# A helical minibinder against a putative Frankiaceae transcriptional regulator

The surface covered on this target, a putative transcriptional regulator from Frankiaceae, is mostly helical. It runs along an N-terminal helix, crosses a short loop and continues onto the next helix, with a helix from near the C-terminus alongside. The 83-residue binder lays its second helix across this surface, while its first helix touches the margin.

Target sequence: MGASGSGAPAELLALVDLLGRRHALAVFWCLRGGSSSFRALVARVGASESQLSQRARELREAGLVEVDEAGEYRLTSHGRRLLGVLEPLAGWAGEWASLSPRQRTPKGSASQAADEPYS

Starting binder: HRSEEEEEEARREMYRQIPRELRIFLRQAKVLFRHLRRELRRLEREGASEEEMERAILRALAILEDLFRHLARLIRPIMAAAQ

The predicted pose of the binder on its target:
């Protein structure tokens, strides 16, 4: 129904609540690089099939995940934009995605100076 | 039943409080990722398998899920008060 004025804060709460559910971020991480079958997601996430099915359904209902005609799960364009909105977390995502195969992220990036004391 | 003035004040209070809670959340997330980064560097130096490194990442993501859940619990009443 109409989104007249109070939609953005409610959408923020719904998103934060969804990302706080067990395995939600794990599914996002596993789909960051491409599509995945349901069974591959279950194995990588380490969830029961029913837990993963419920989480995937919730992510689909939120418009963040979709299933293609081959039955594989992937992030929607909204889901990929959400990955970017989690920008404060992008440092760890970029580093560990780059570190996994062969440590392709050399230090010396100017953005490291932004990680000053945490007070 | 609230007046327009009360609704406006509740909305202004919401727009002050939610960013404050987000900043606290982001600080907690930064600490978590610093610990993960150190652990991944240690695992890499020790020759850990890809599976071992993925397990460390997934453990950190479970903690981050908990941080999001806590954030939801903090902002839900703020939102309710602005309705």
């Amino acid at each position: 129904m109409g989104a007249s004025g109070s939609g953005a804060p409610a959408e923020l709460l719904a998103l934060v609540d969804l990302l706080g559910r067990r395995h939600a971020l794990a599914v996002f991480w596993c789909l960051r690089g491409g599509s995945s079958s349901f069974r591959a997601l279950v194995a990588r996430v380490g969830a029961s099939e029913s837990q993963l099915s419920q989480r995937a359904r919730e992510l689909r209902e939120a418009g963040l995940v979709e299933v293609d005609e081959a039955g594989e799960y992937r992030l929607t364009s909204h889901g990929r934009r959400l990955l970017g909105v989690l920008e404060p977390l992008a440092g760890w995502a970029g580093e560990w995605a780059s570190l996994s195969p062969r440590q392709r992220t050399p230090k010396g990036s100017a953005s490291q100076a932004a990680d000053e004391p945490y007070s | 039943h609230r007046s327009e003035e009360e609704e406006e004040e509740a909305r202004r209070e919401m727009y002050r409080q939610i960013p404050r809670e987000l900043r606290i959340f982001l600080r907690q997330a930064k600490v978590l990722f610093r610990h993960l980064r150190r652990e991944l560097r240690r695992l890499e130096r020790e020759g850990a398998s890809e599976e071992e490194m993925e397990r460390a990442i997934l453990r950190a993501l479970a903690i981050l899920e908990d941080l999001f859940r806590h954030l939801a619990r903090l902002i839900r009443p703020i939102m309710a008060a602005a309705q």

All structures and binding outcomes here are computational estimates, and none has been measured. Each design is made from the baseline, the best design so far, and is compared with it.

## Along the target's N-terminal helix

The first design pairs F68→Y with L71→F and is predicted to diminish binding sharply. In the baseline, binder F68 sits against target V16, L19 and L25, and binder L71 also meets target V16. The variant cannot be placed with confidence. Burying a tyrosine hydroxyl in that nonpolar patch could be costly, though the extra bulk at 71 may contribute.

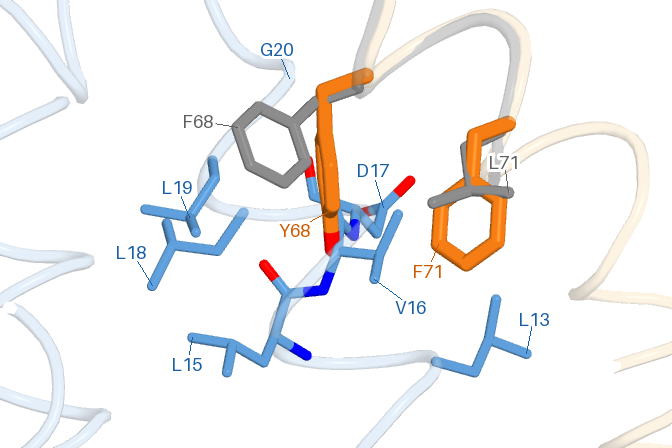
F68→Y and L71→F are laid onto the baseline pose near target V16 and L19, with old side chains gray, new ones orange and target residues blue. Each close-up shows one of several predicted models, with close polar atoms joined by dashes; the discussion ignores those that don't recur across predictions.

L26→I with F68→R is also predicted to be strongly deleterious. Binder L26 has no stable target contact to lose, so suspicion falls on the arginine, which would bring a charge into the ring's hydrophobic seat. Again no reliable pose emerges.

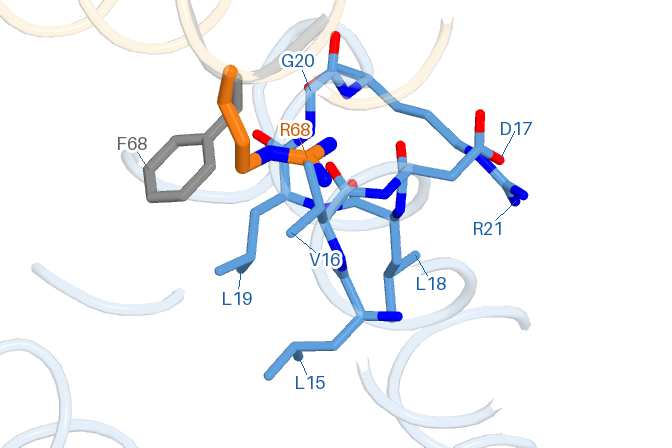
F68→R is superimposed on the baseline pose beside target V16, L19 and G20.

Combining E50→L with M79→F is predicted to diminish binding. Binder position 50 stays off the interface. Binder M79 touches target P9, A10 and L13, whereas the phenylalanine loses A10, and binder M14 and R37 lose their packing against target P9 and E95, respectively. A rigid ring may fit this end less comfortably than a flexible methionine.

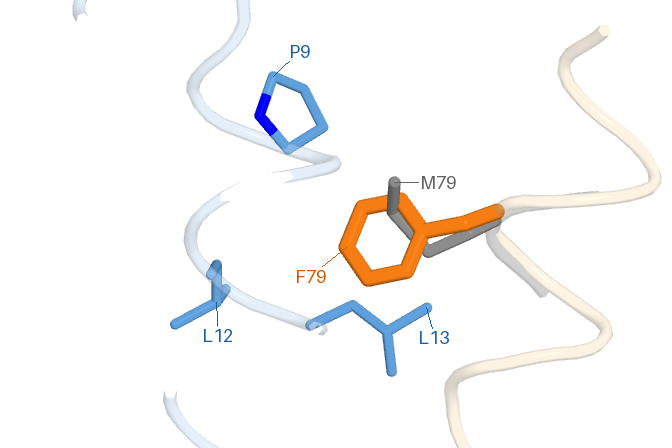
M79→F appears near target P9, L12 and L13, with the old binder laid onto the new pose.

## Around the target's tryptophans

K30→F together with L71→Y is predicted to be deleterious. Binder K30 only grazes target Y118, while the phenylalanine lies against target W92, A93 and W96, and the tyrosine at 71 keeps target V16. However, the binder shifts, and its F33 and R37 no longer pack against target W92 and E95. The new aromatic contacts seem to come at the expense of existing ones.

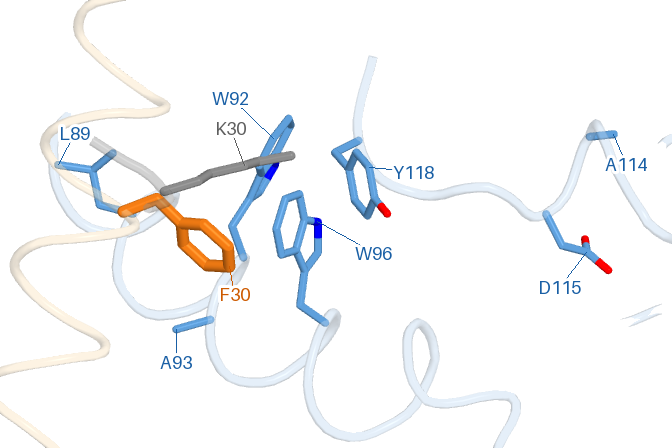
K30→F is shown with target W92, A93, W96 and Y118.

L58→F with M79→I is predicted to boost binding. Binder L58 reaches only target A26, but in a shifted pose the phenylalanine spans target A26, W29, C30, R44 and V45. The isoleucine at 79 keeps target P9 and L13 and gives up A10. The ring probably fills a hollow that leucine leaves partly empty, although neither change is tested alone. Both enter the baseline.

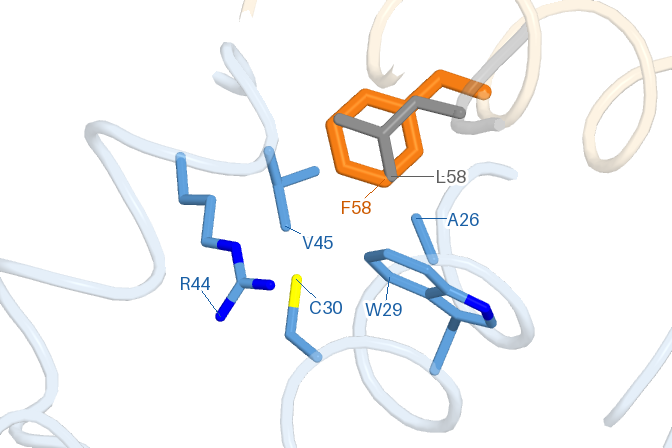
L58→F is shown among target A26, W29, C30, R44 and V45.

## The target's loop and the helix that follows

For R34→I with E65→W, the prediction is greatly diminished binding. Binder R34 merely brushes target W92, but binder E65 nestles against target G20, R22, H23 and L25 and hydrogen-bonds to the backbone of H23, A24 and L25. A target helix begins here, and a carboxylate is a natural partner for the free NH groups of a first turn. Tryptophan cannot accept those bonds, which may be why the variant has no dependable pose.

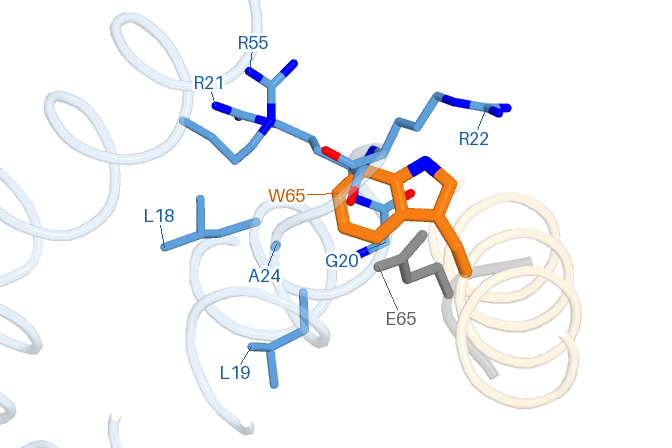
E65→W is overlaid on the baseline pose near target G20, R21, R22 and A24.

E50→P plus F58→N is predicted to be highly deleterious. Position 50 loses only a glancing contact with target R104, but the small, polar asparagine loses the whole patch around target W29. The pose moves, and despite new contacts from the first helix, binder L61 and E65 lose some packing. Proline may also disturb the binder's second helix, so the cost could be shared.

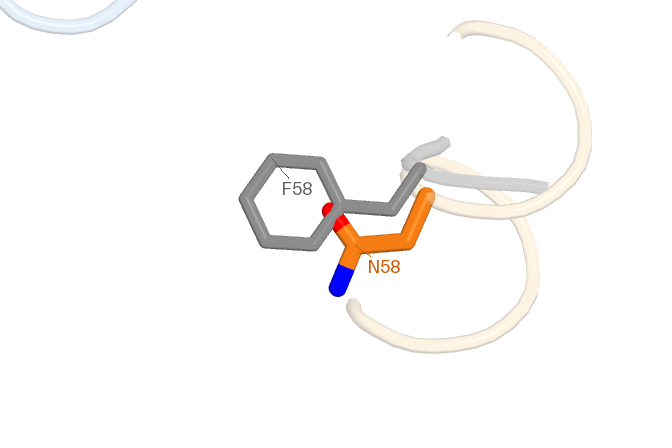
F58→N is shown with the old binder laid onto the new pose and no target residue close enough to draw.

The next design, R37→A with I57→V, is predicted to diminish binding. Alanine removes the salt bridge from binder R37 to target E95. The valine keeps the isoleucine's contact with target W29 and adds W96, while binder F58 slips off target C30. The lost charge pair is a plausible cause, though it is not isolated.

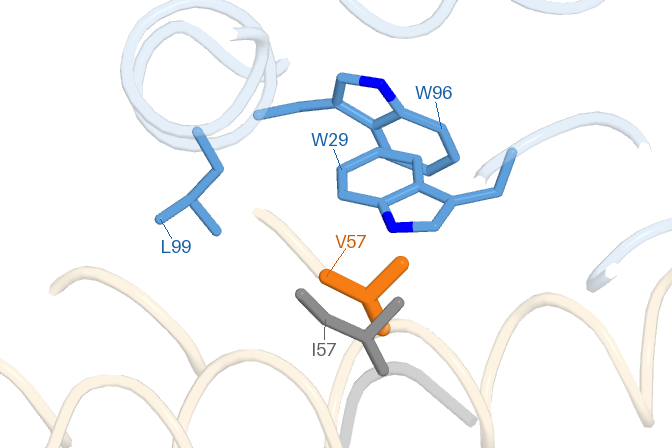
I57→V is shown beside target W29, W96 and L99.

Binding is predicted to diminish steeply with Y15→L and E65→L. Binder Y15 scarcely reaches target P9, so the glutamate looks like the more serious loss. Leucine is of similar size but offers the target backbone no hydrogen-bond acceptor, and the complex cannot be modelled confidently.

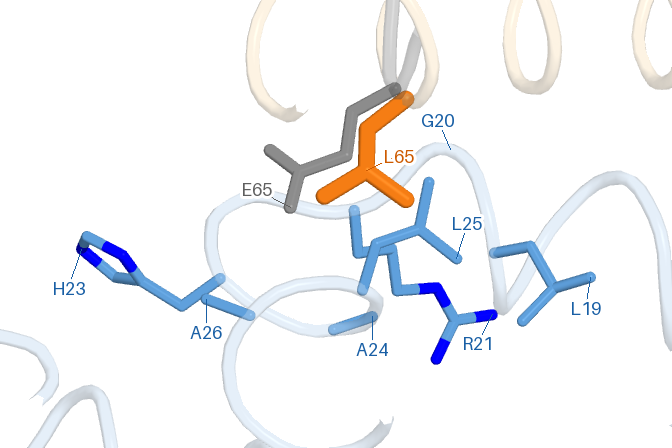
E65→L is laid onto the baseline pose by target H23, A24, L25 and A26.

L64→V with E65→Y is likewise predicted to be severely deleterious. No trustworthy pose is found. Valine may fall short of target L25 and L89, which binder L64 touches, and a tyrosine hydroxyl on a long ring is a poor stand-in for a carboxylate. Every replacement of binder E65 comes with a second change, but their shared outcome points to its backbone hydrogen bonds.

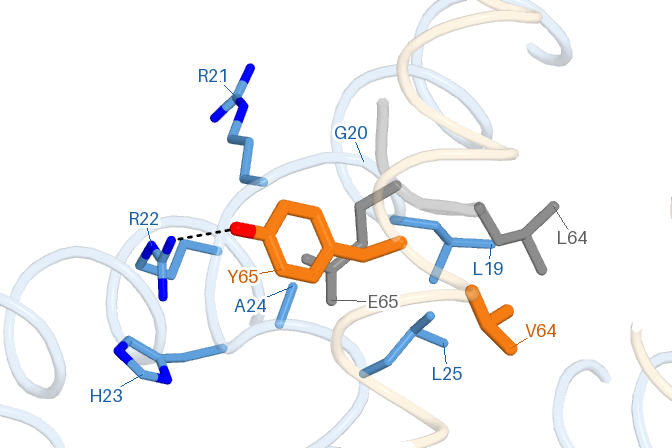
E65→Y and L64→V are shown with the target segment from L19 to L25.

## The ends of the binder's second helix

I75→V with R76→F is predicted to diminish binding greatly. In the baseline, binder I75 rests on target L12 and L13, and binder R76 lies along target L13 while forming a salt bridge with D17. Phenylalanine cannot pair with that charge, and valine has less reach. With no credible pose for the variant, either explanation remains open.

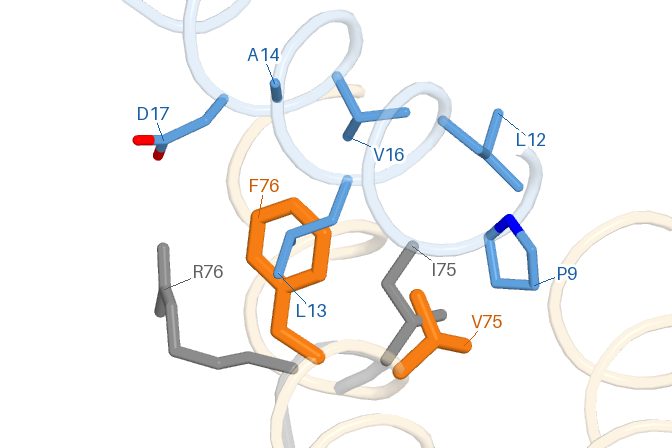
R76→F and I75→V are placed on the baseline pose near target L12, L13 and D17.

Shortening two side chains, E54→D and L71→V, is predicted to be strongly deleterious. The aspartate retains the salt bridge to target R44 but loses the glutamate's packing against it, and the valine still meets target V16. Binder Y15 and R37 even gain contacts. These modest differences do not explain so large a drop.

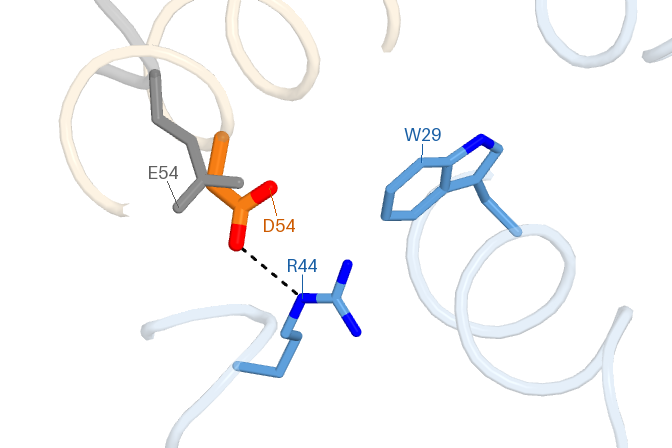
E54→D is shown with target W29 and R44.

R69→K with I75→T is predicted to diminish binding by a wide margin. The lysine settles against target G20, which the arginine only skims, and in the shifted pose binder E65 gains a backbone hydrogen bond to target A26. Threonine, however, loses target L12 and hardly reaches L13. A short, polar side chain seems poorly suited to these leucines.

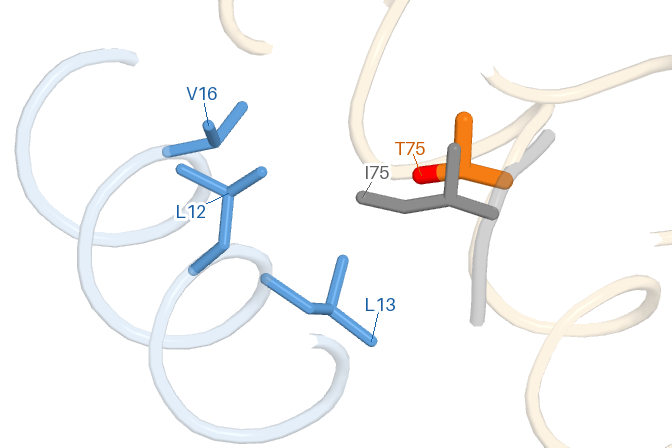
I75→T is shown near target L12, L13 and V16.

## The binder's first helix and the hydrophobic face beside it

K30→G with I75→L is predicted to be beneficial. The lysine's faint contact with target W92 gives way to light glycine contacts with target A93, G94 and A97. The leucine touches target L12 and L13 more lightly than isoleucine does, and as the pose shifts, binder F33 loses target L89 and binder E65 loses target G20. The contacts do not explain the gain, though removing a side chain might let the first helix settle closer. Both changes are carried forward.

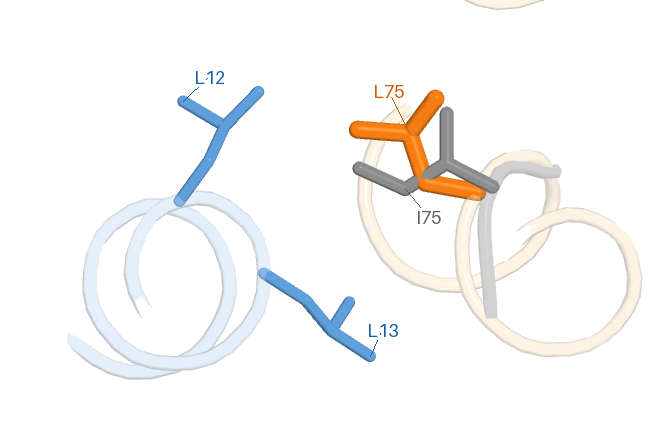
I75→L appears beside target L12 and L13, with the old binder laid onto the new pose.

H35→D together with R38→E is predicted to boost binding. Neither position holds a steady target contact before or after, so any effect is presumably indirect. The acidic side chains may ease charge repulsion along an arginine-rich stretch of the binder. This design becomes the baseline.

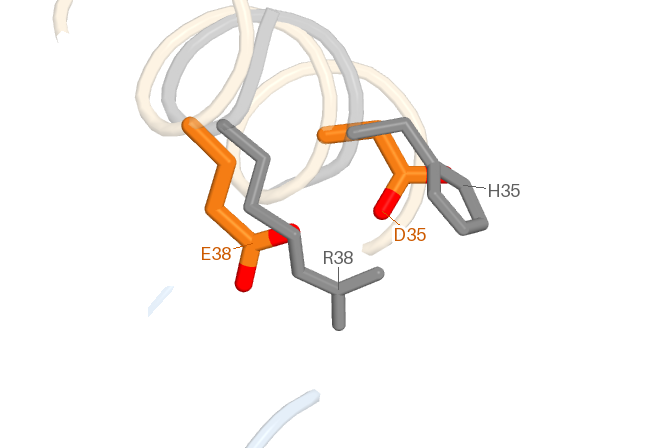
H35→D and R38→E are shown with no target residue near enough to draw.

F58→L with I79→K is predicted to be highly deleterious. The leucine keeps target A26 and W29 but loses C30 and R44, and the lysine abandons the isoleucine's contacts with target P9 and L13. The pose shifts, and binder M14 also leaves target P9. Thinner hydrophobic packing at both ends of the interface is the likely cause.

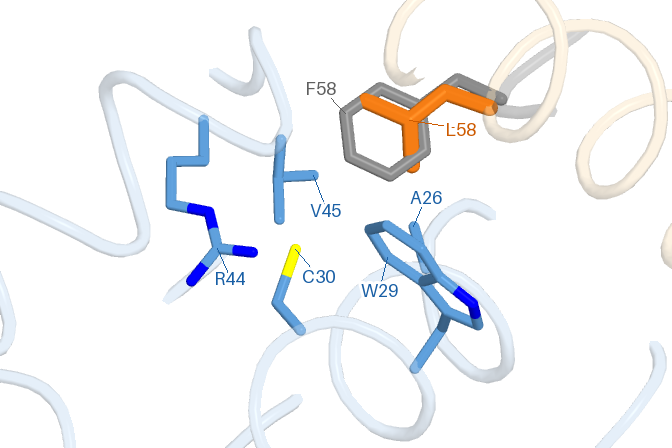
F58→L is shown among target A26, W29, C30, R44 and V45.

## The whole interface

The best design carries K30→G, H35→D, R38→E, L58→F, I75→L and M79→I. It is predicted to bind far better than the starting binder, and its interface is modelled with confidence.

Final binder: HRSEEEEEEARREMYRQIPRELRIFLRQAGVLFRDLREELRRLEREGASEEEMERAIFRALAILEDLFRHLARLLRPIIAAAQ

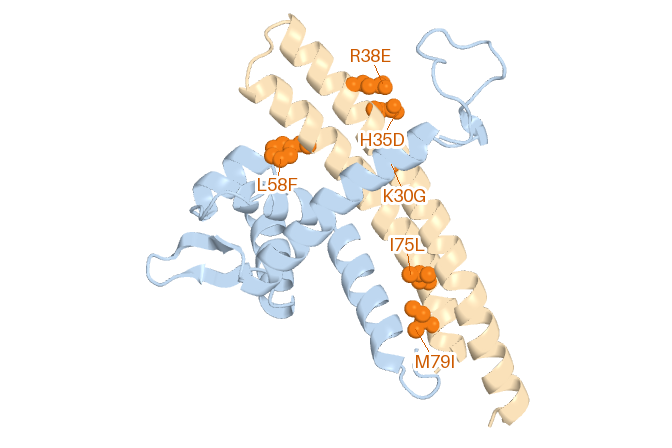
The final complex shows the target in pale blue, the binder in pale orange and the side chains that differ from the start as orange spheres.

The predictions favor a binder helix with a hydrophobic face and a glutamate at 65 that caps the target backbone from H23 to A26. On either side they favor phenylalanines, at 58 against target A26, W29, C30 and R44, and at 68 against target V16, L19 and L25. Aliphatic side chains at binder 57, 61, 64, 71, 75 and 79 complete the face. Around its rim, binder R37, E54 and R76 pair with target E95, R44 and D17, respectively. On the first helix, glycine at 30 and acids at 35 and 38 accompany predicted gains, for less certain reasons.

Because the changes come in pairs, each single-position preference is an inference. With that caution, the predictions argue against replacing the glutamate at 65, removing the rim's salt bridges, shortening the aliphatic side chains, adding rings at 71 or 79, or putting polar or charged groups at binder 58, 68, 75 or 79.